The target is a bacterial acyl carrier protein: MTNIEKYNNAFVEVFGVEIAVLDDGFSKDSVDAWDSVHQLNIIALLEESLDIMFDPEDIMEFTSYGKGREILKKYDVEL

The starting antibody Fv was: VH: QVQLVQSGAEVKKPGASVKVSCKAFGYSFILRTIHWVRQAPGQGLEWVGWILAYDGDTNYAQKFQGRVTMTRDTSISTAYMELSRLRSDDTAVYYCARFFPLRTELDIWGQGTMVTVSS VL: DIQMTQSPSSVSASVGDRVTIACRASESITNGVNWYQQRPGKAPQLLIYATTNLQSGVPSRFSGSGSGTDFTLTINSLQPEDFATYYCQQGDGGRLTFGGGTKLEIK

Computed backbone of the complex, before any changes:
């Protein structure tokens, strides 16, 4: 799987959504189902699939699809 | 790599308490639950409960409710299990293990901590 | 909680044999079963997850199958290192239960 496929798959698995709804506005503020548990699950799946280890600060700031894409640049993950 | 390292063996008298530690290495500790599973000598595996490192939320097997307390210290990536009012049938190896996200398996196990309860 | 009944409790077999271990849930489970291998004096190790998937590094002679309440672990062509105790486990609702174990001994 490509990195973008791994990235999108984490959201599909956690939220049960279609890839078509994923954009930079898909966020804790706009998605009622997005709580801390869902956020942790997304990040944990990404750590496994992308073979990275997020800093605690980045875990807390990972509050949207768009923010997650920006955070991954820090880890040299090109989507 | 990813590893769980537990505290050393304990010998306790009936009525005492024991606190076992489980230190995580090589992954983001706050993202995962830690499960505790025990095994009495010559017996099978018995689930004790879990703790989510992020917020300290817990879920205990009914058998241990009221006697077990699970805590964690996120600053040192360590989970703890405390079992009180010990009795001889609490003699067992206590394992910590990491839960795989959104699935049901325990993918990484600690080495185990022998707790012996004898008078 | 969901009870897991594992059979047989022990098996005596030879290197090269095929062994099948059964696990039955007290009610239908939706997340499948996981299988663990435990060698004497060691922690359990994950062998198969979600009924059929081999954990990384597990030889292809191991396989799992089943659905609903009935699950099996099959070991084809036993090797000397396969003589151990095997446990099934389910985790529906985040509450785990294990089978009683199957001790696989050399004949």
């Amino acid at each position: 799987m490509t990195n973008i496929e791994k990235y999108n798959n984490a959201f599909v698995e956690v939220f049960g959504v279609e890839i078509a709804v994923l954009d930079d506005g898909f966020s804790k503020d706009s998605v009622d189902a997005w709580d801390s548990v869902h956020q942790l699950n997304i990040i944990a799946l990404l750590e496994e699939s992308l073979d990275i280890m997020f800093d605690p600060e980045d875990i807390m700031e990972f509050t949207s699809y768009g923010k997650g894409r920006e955070i991954l640049k820090k880890y040299d993950v090109e989507l | 790599q990813v590893q769980l390292v537990q505290s050393g063996a304990e010998v306790k008298k009936p009525g005492a308490s024991v606190k076992v530690s489980c230190k995580a290495f090589g992954y983001s500790f706050i993202l995962r639950t830690i499960h505790w599973v025990r095994q009495a000598p010559g017996q099978g595996l018995e689930w004790v409960g879990w703790i989510l490192a992020y917020d300290g939320d817990t879920n205990y097997a009914q058998k241990f409710q009221g006697r077990v307390t699970m805590t964690r210290d996120t600053s040192i990536s360590t989970a703890y299990m405390e079992l009180s009012r010990l009795r001889s049938d609490d003699t067992a190896v206590y394992y910590c293990a990491r839960f795989f996200p959104l699935r049901t398996e325990l993918d990484i196990w600690g080495q185990g901590t022998m707790v012996t309860v004898s008078s | 909680d969901i009870q897991m009944t594992q059979s047989p409790s022990s098996v005596s077999a030879s290197v090269g044999d095929r062994v099948t271990i059964a696990c039955r849930a007290s009610e239908s489970i939706t997340n499948g079963v996981n299988w663990y291998q435990q060698r004497p004096g060691k922690a359990p190790q994950l062998l198969i997850y979600a009924t059929t998937n081999l954990q990384s590094g597990v030889p292809s002679r191991f396989s799992g199958s089943g659905s609903g309440t009935d699950f099996t672990l099959t070991i084809n062509s036993l090797q000397p290192e396969d003589f151990a105790t095997y446990y099934c486990q389910q985790g529906d609702g985040g509450r785990l239960t294990f089978g009683g174990g199957t001790k696989l001994e050399i004949k």

The site was a largely helical patch, with target Leu40, Ile43, Ala44, Leu45 and Ile59 forming a hydrophobic surface beside Glu47 and Glu48. All three heavy-chain CDRs contacted it. Numbering is sequential along each chain. All structures and outcomes here were computed rather than measured, so real binding may differ.

### Step 1: positions 31 and 54

Heavy-chain Leu31Tyr with Tyr54Trp was predicted to be severely damaging. Leu31 had sat among target Leu40, Ile43, Ala44, Glu47 and Ile59, and Tyr54 against Ser36, Leu40 and Met60. The variant could not be placed reliably, so crowding by the larger rings is only a guess.

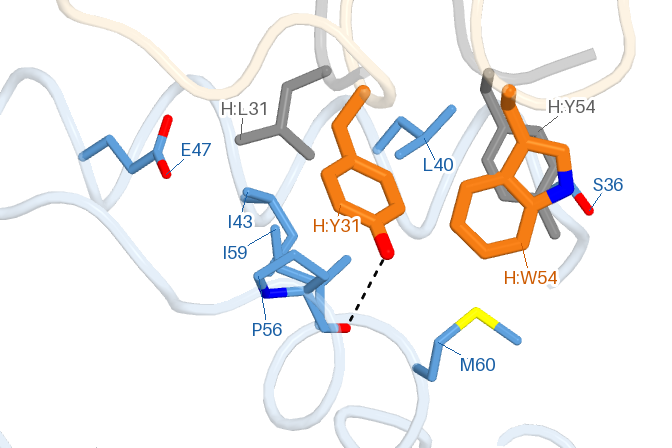
Heavy-chain Leu31Tyr and Tyr54Trp near target Leu40, Ile43 and Met60, with old side chains gray, new ones orange and target residues blue. In every panel, a dashed line is a polar contact in that particular model; the discussion ignores those that don't recur across predictions.

### Step 2: positions 27 and 28

With heavy-chain Tyr27Glu and Ser28Tyr, the modelled interaction got much weaker. Tyr27 had grazed target Glu47 and Met53, while Ser28 had hydrogen-bonded to Glu47 and the Phe54 backbone. No dependable pose emerged, but charge repulsion or loss of the serine's bonds could have contributed.

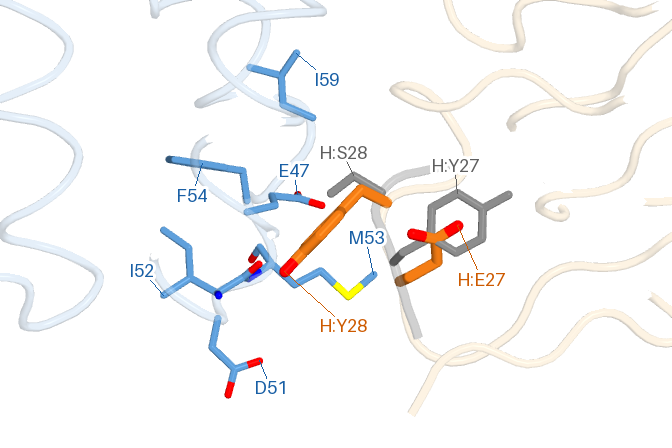
Heavy-chain Tyr27Glu and Ser28Tyr overlaid on the earlier pose, near target Glu47, Met53 and Phe54.

### Step 3: positions 26 and 100

Heavy-chain Gly26Ala plus Phe100Asn gave a variant predicted to bind far more weakly. Gly26 had brushed target Met53, and Phe100 had rested against Glu48. The new binding mode was uncertain, and neither edit could be blamed individually.

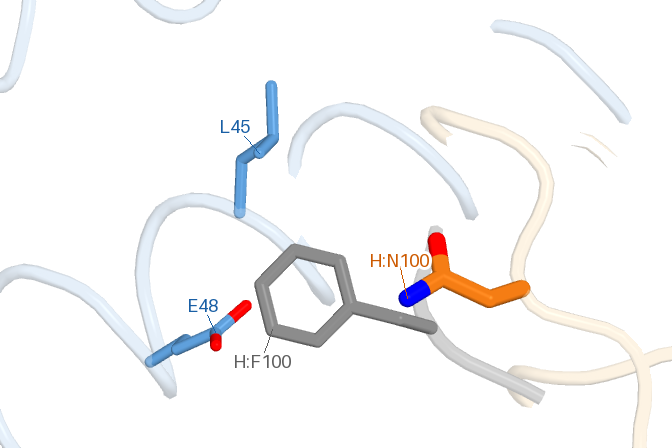
Heavy-chain Phe100Asn beside target Leu45 and Glu48.

### Step 4: positions 31 and 93

Heavy-chain Leu31Val with light-chain Gly93Asp was predicted to be advantageous, and both entered the running best. Valine kept the hydrophobic contacts with target Leu40, Ile43, Ala44 and Ile59 but no longer reached Glu47, and heavy-chain Arg32 gained contact with Ala44. Light-chain position 93 made no consistent target contact before or after.

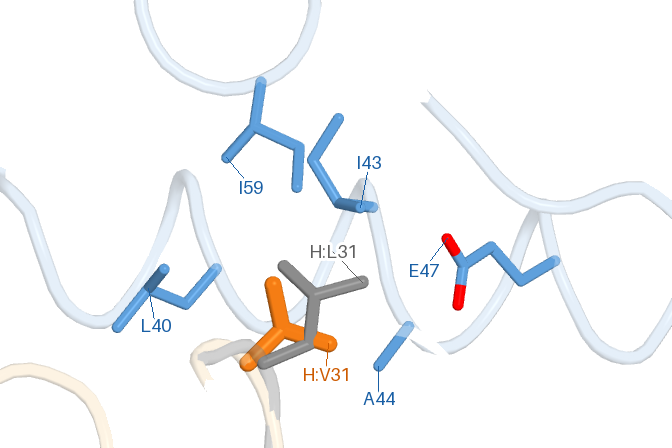
Heavy-chain Leu31Val among target Leu40, Ile43, Ala44, Glu47 and Ile59.

### Step 5: position 31

The heavy-chain reversal Val31Leu made the modelled interaction weaker, so valine stayed. Leucine again reached target Glu47. Because light-chain Asp93 remained, this step isolated a benefit from valine, whose shorter side chain probably fitted the hydrophobic patch more comfortably.

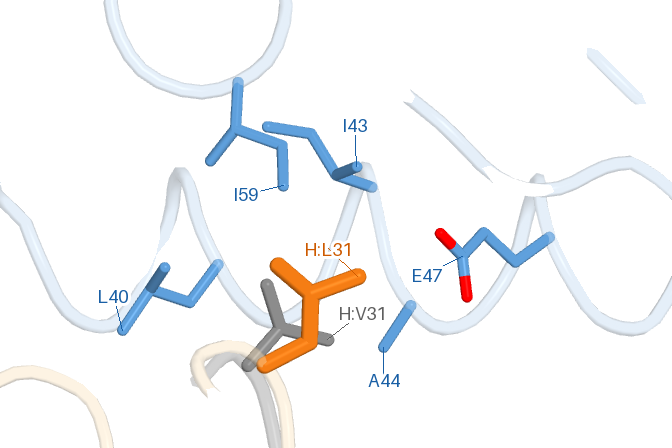
Heavy-chain Val31Leu among target Leu40, Ile43, Ala44, Glu47 and Ile59.

### Step 6: positions 52 and 98

Combining heavy-chain Leu52Phe and Arg98Gln was predicted to be highly damaging. Phe52 made fuller contact with target Leu40, but both Arg98's and heavy-chain Arg32's salt bridges to Glu48 disappeared. Heavy-chain Phe100 also took over target Ala44 and Leu45 from its neighbour Pro101. Lost charge pairing is a plausible cause, though the edits were not separated.

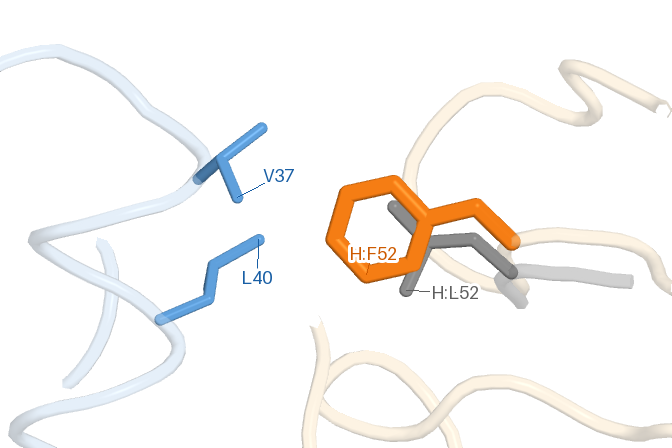
Heavy-chain Leu52Phe beside target Val37 and Leu40.

### Step 7: positions 26 and 98

Predicted binding fell sharply with heavy-chain Gly26Val and Arg98His. Histidine, being mostly neutral, would poorly replace arginine's salt bridge to target Glu48, and valine might strain the backbone where glycine had skimmed Met53. Without a trustworthy pose, both explanations remained tentative.

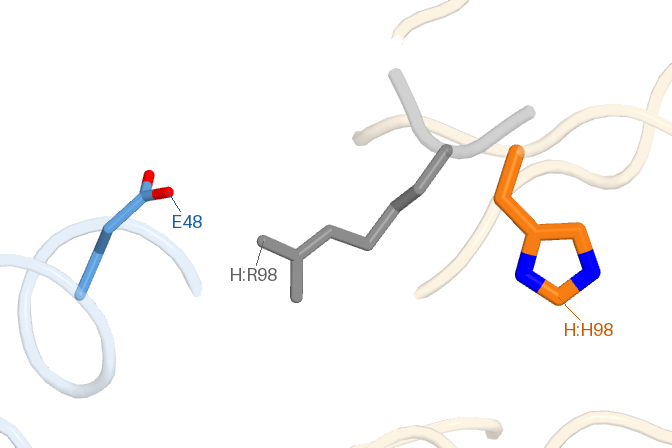
Heavy-chain Arg98His near target Glu48.

### Step 8: position 53

With heavy-chain Ala53Pro, the design was predicted to bind more tightly and became the running best. Neither residue touched the target consistently, so contacts did not explain the gain. Proline may have steadied CDR-H2 in a useful shape.

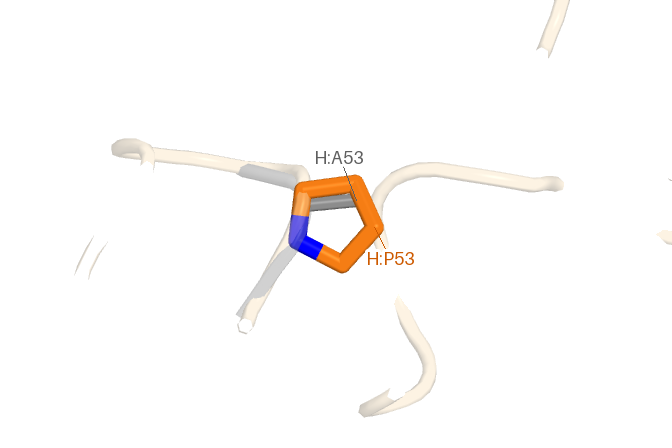
Heavy-chain Ala53Pro, with no target residue close enough to draw.

### Step 9: positions 31 and 33

Heavy-chain Val31Leu and Thr33Leu together greatly weakened the modelled interaction. Leu31 reached target Glu47 again, and heavy-chain Arg32 lost Ala44, although Tyr54 gained Met60. Position 33 had no lasting target contact either way. The drop exceeded that in step 5, suggesting an added cost from Leu33, perhaps within the antibody.

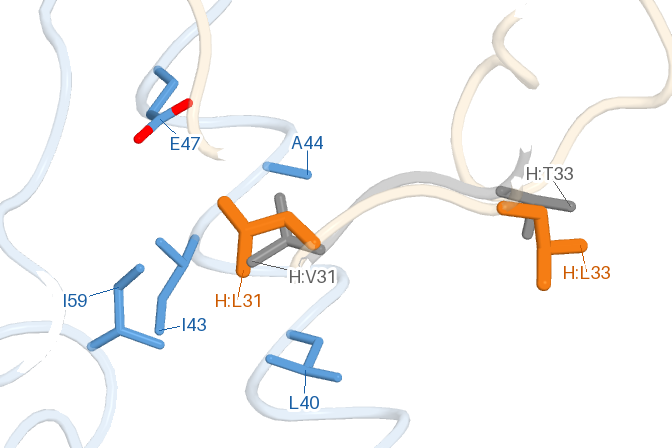
Heavy-chain Val31Leu and Thr33Leu with target Leu40, Ala44 and Glu47.

### Step 10: position 27

Heavy-chain Tyr27Ala was predicted to be very damaging. Tyrosine had only lightly touched target Glu47 and Met53, and alanine still grazed Met53. So small a contact change hardly explained the result; the ring may instead have supported CDR-H1.

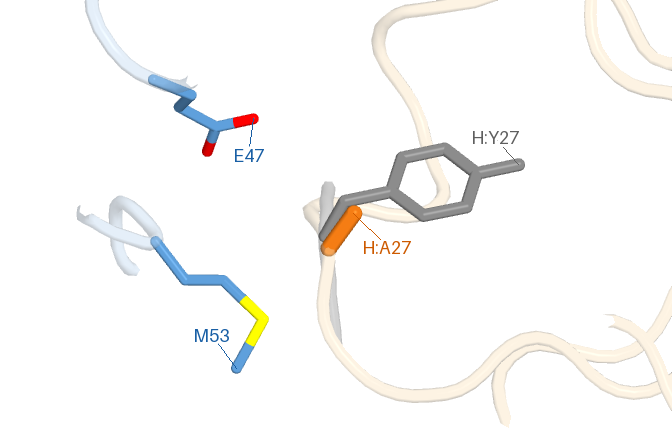
Heavy-chain Tyr27Ala near target Glu47 and Met53.

### Step 11: position 101

The heavy-chain Pro101Val variant was predicted to bind much more weakly. Valine kept proline's contacts with target Ala44 and Leu45 and even added Asn41. The penalty may therefore have come from releasing proline's constraint on the CDR-H3 backbone.

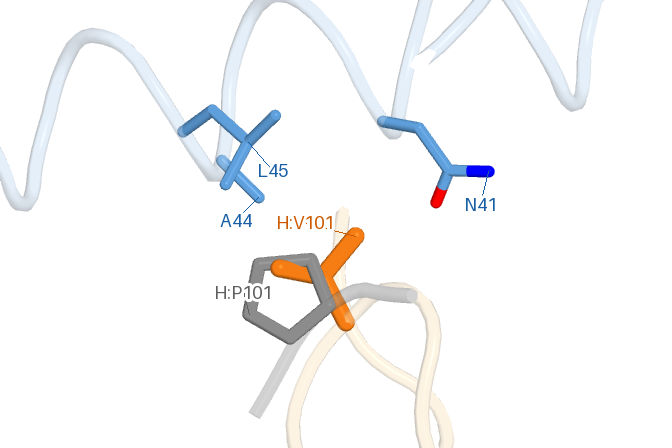
Heavy-chain Pro101Val beside target Asn41, Ala44 and Leu45.

### Step 12: position 54

Heavy-chain Tyr54Trp was predicted to be tolerated, with no clear gain, so tyrosine stayed. Tryptophan kept target Leu40 and traded Ser36, including a hydrogen bond, for Met60. This cast suspicion on Tyr31 in step 1, although the background had since changed.

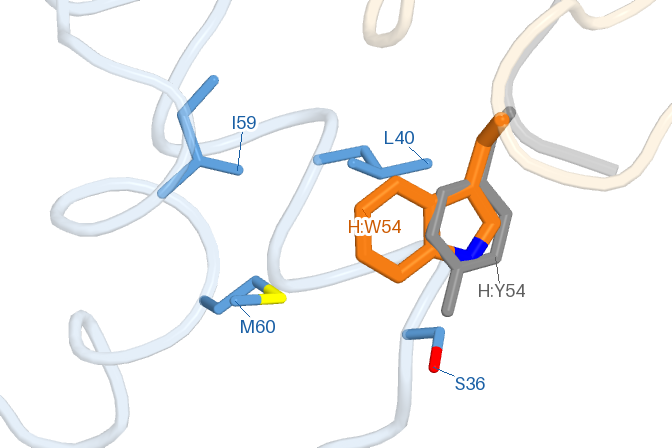
Heavy-chain Tyr54Trp near target Ser36, Leu40 and Met60.

### Step 13: position 32

The modelled interaction got weaker with heavy-chain Arg32Met. Methionine still lay against target Ala44 but lost the hydrogen bond to its backbone and the salt bridge to Glu48, suggesting that arginine's charged tip mattered. Heavy-chain Pro101 also lost target Leu45.

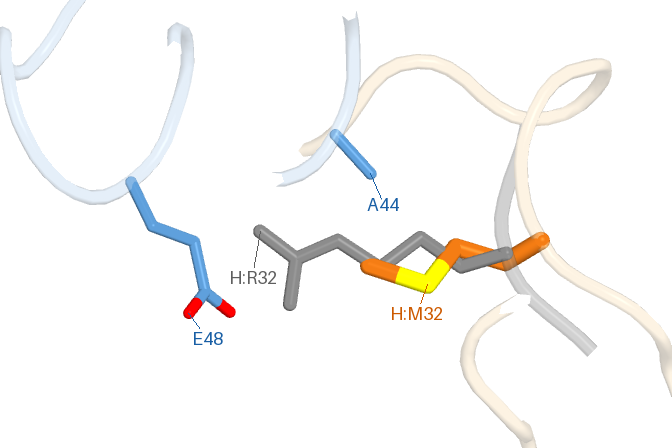
Heavy-chain Arg32Met beside target Ala44 and Glu48.

### Step 14: position 101

Heavy-chain Pro101Met was predicted to be damaging. Methionine met target Val37, leaving Ala44 and Leu45 to heavy-chain Phe100. Both salt bridges to target Glu48 vanished, as did heavy-chain Ser28's backbone hydrogen bond to Glu47. As with valine, the loop may have missed proline's rigidity.

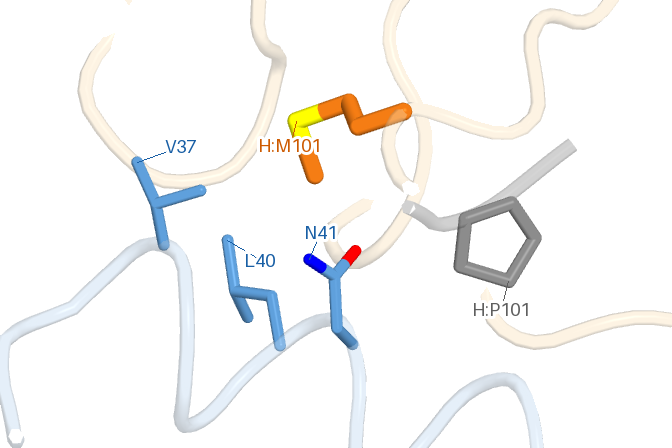
Heavy-chain Pro101Met near target Val37, Leu40 and Asn41, with the old binder overlaid on the new pose.

### Step 15: position 99

Heavy-chain Phe99Ala made the modelled interaction stronger and joined the running best. Neither side chain contacted the target steadily, but heavy-chain Phe100 moved from target Glu48 onto Asn41, Ala44 and Leu45. Meanwhile, heavy-chain Pro101 gave up target Ala44, and Tyr54 gave up Ser36. Removing bulk probably let CDR-H3 settle with Phe100 on a more hydrophobic surface.

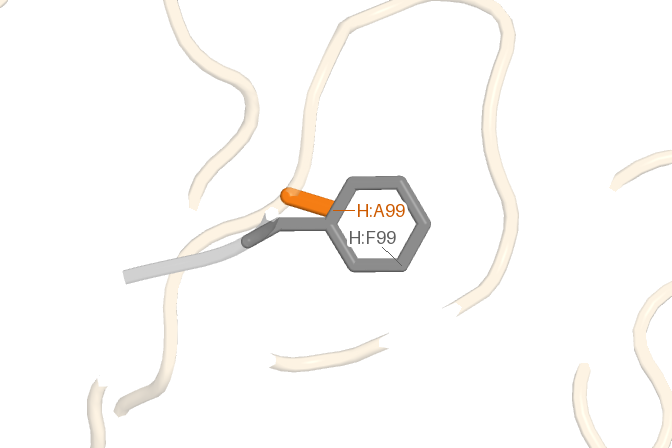
Heavy-chain Phe99Ala, with no target residue near enough to show.

### Step 16: positions 54 and 102

Heavy-chain Tyr54Phe with Leu102Asn was predicted to be strongly damaging. Phe54 kept target Leu40 and added Met60. Leu102 had covered target Val37, His38 and Asn41, whereas asparagine engaged only Asn41, albeit with a hydrogen bond. Heavy-chain Phe100 also lost its Asn41 contact.

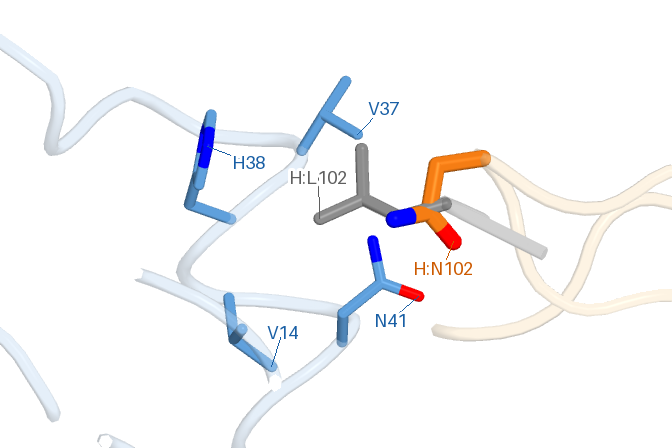
Heavy-chain Leu102Asn near target Val14, Val37, His38 and Asn41.

### Step 17: position 102

Heavy-chain Leu102Asn alone left predicted binding far weaker. Asparagine merely skimmed target Val37 and Asn41, without leucine's backbone hydrogen bond to Asn41. This edit could thus account for the previous step's loss, probably because a polar amide could not replace leucine's hydrophobic packing.

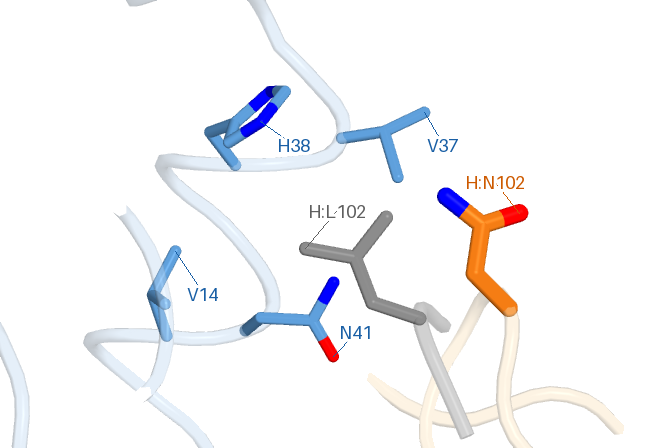
The single heavy-chain Leu102Asn edit with target Val14, Val37, His38 and Asn41.

### The resulting design

The overall best came from step 15 and was predicted to bind far more tightly than the start. It carried heavy-chain Leu31Val, Ala53Pro and Phe99Ala, plus light-chain Gly93Asp, whose own contribution remained unclear.

Its sequence was: VH: QVQLVQSGAEVKKPGASVKVSCKAFGYSFIVRTIHWVRQAPGQGLEWVGWILPYDGDTNYAQKFQGRVTMTRDTSISTAYMELSRLRSDDTAVYYCARAFPLRTELDIWGQGTMVTVSS VL: DIQMTQSPSSVSASVGDRVTIACRASESITNGVNWYQQRPGKAPQLLIYATTNLQSGVPSRFSGSGSGTDFTLTINSLQPEDFATYYCQQGDDGRLTFGGGTKLEIK

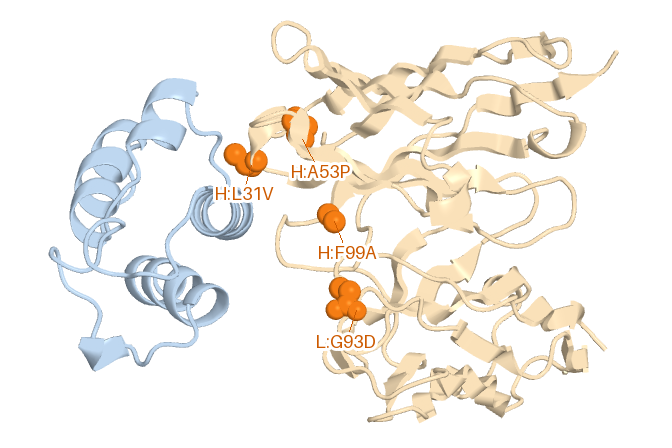
The final complex, with the target pale blue, the binder pale orange and side chains that differ from the start as orange spheres.

### What this target wants

In the heavy chain, the predictions favor compact, hydrophobic Val31 against target Leu40, Ile43, Ala44 and Ile59, with Ser28 hydrogen-bonding to Glu47 and the Phe54 backbone. They also favor an aromatic ring at 100, proline at 101 and leucine at 102 along the target helix from Val37 to Leu45. Position 54 accepted tyrosine or tryptophan, while Tyr27, Pro53 and Ala99 seemed to help through loop shape.

Heavy-chain Arg32 and Arg98 look worth keeping, although Arg98 was never edited alone and neither retained its Glu48 salt bridge in the final model, where heavy-chain Arg103 paired with target Glu13. The predictions argue against enlarging heavy-chain position 31, trimming Tyr27 to alanine, neutralizing Arg32, replacing Pro101 or making position 102 polar.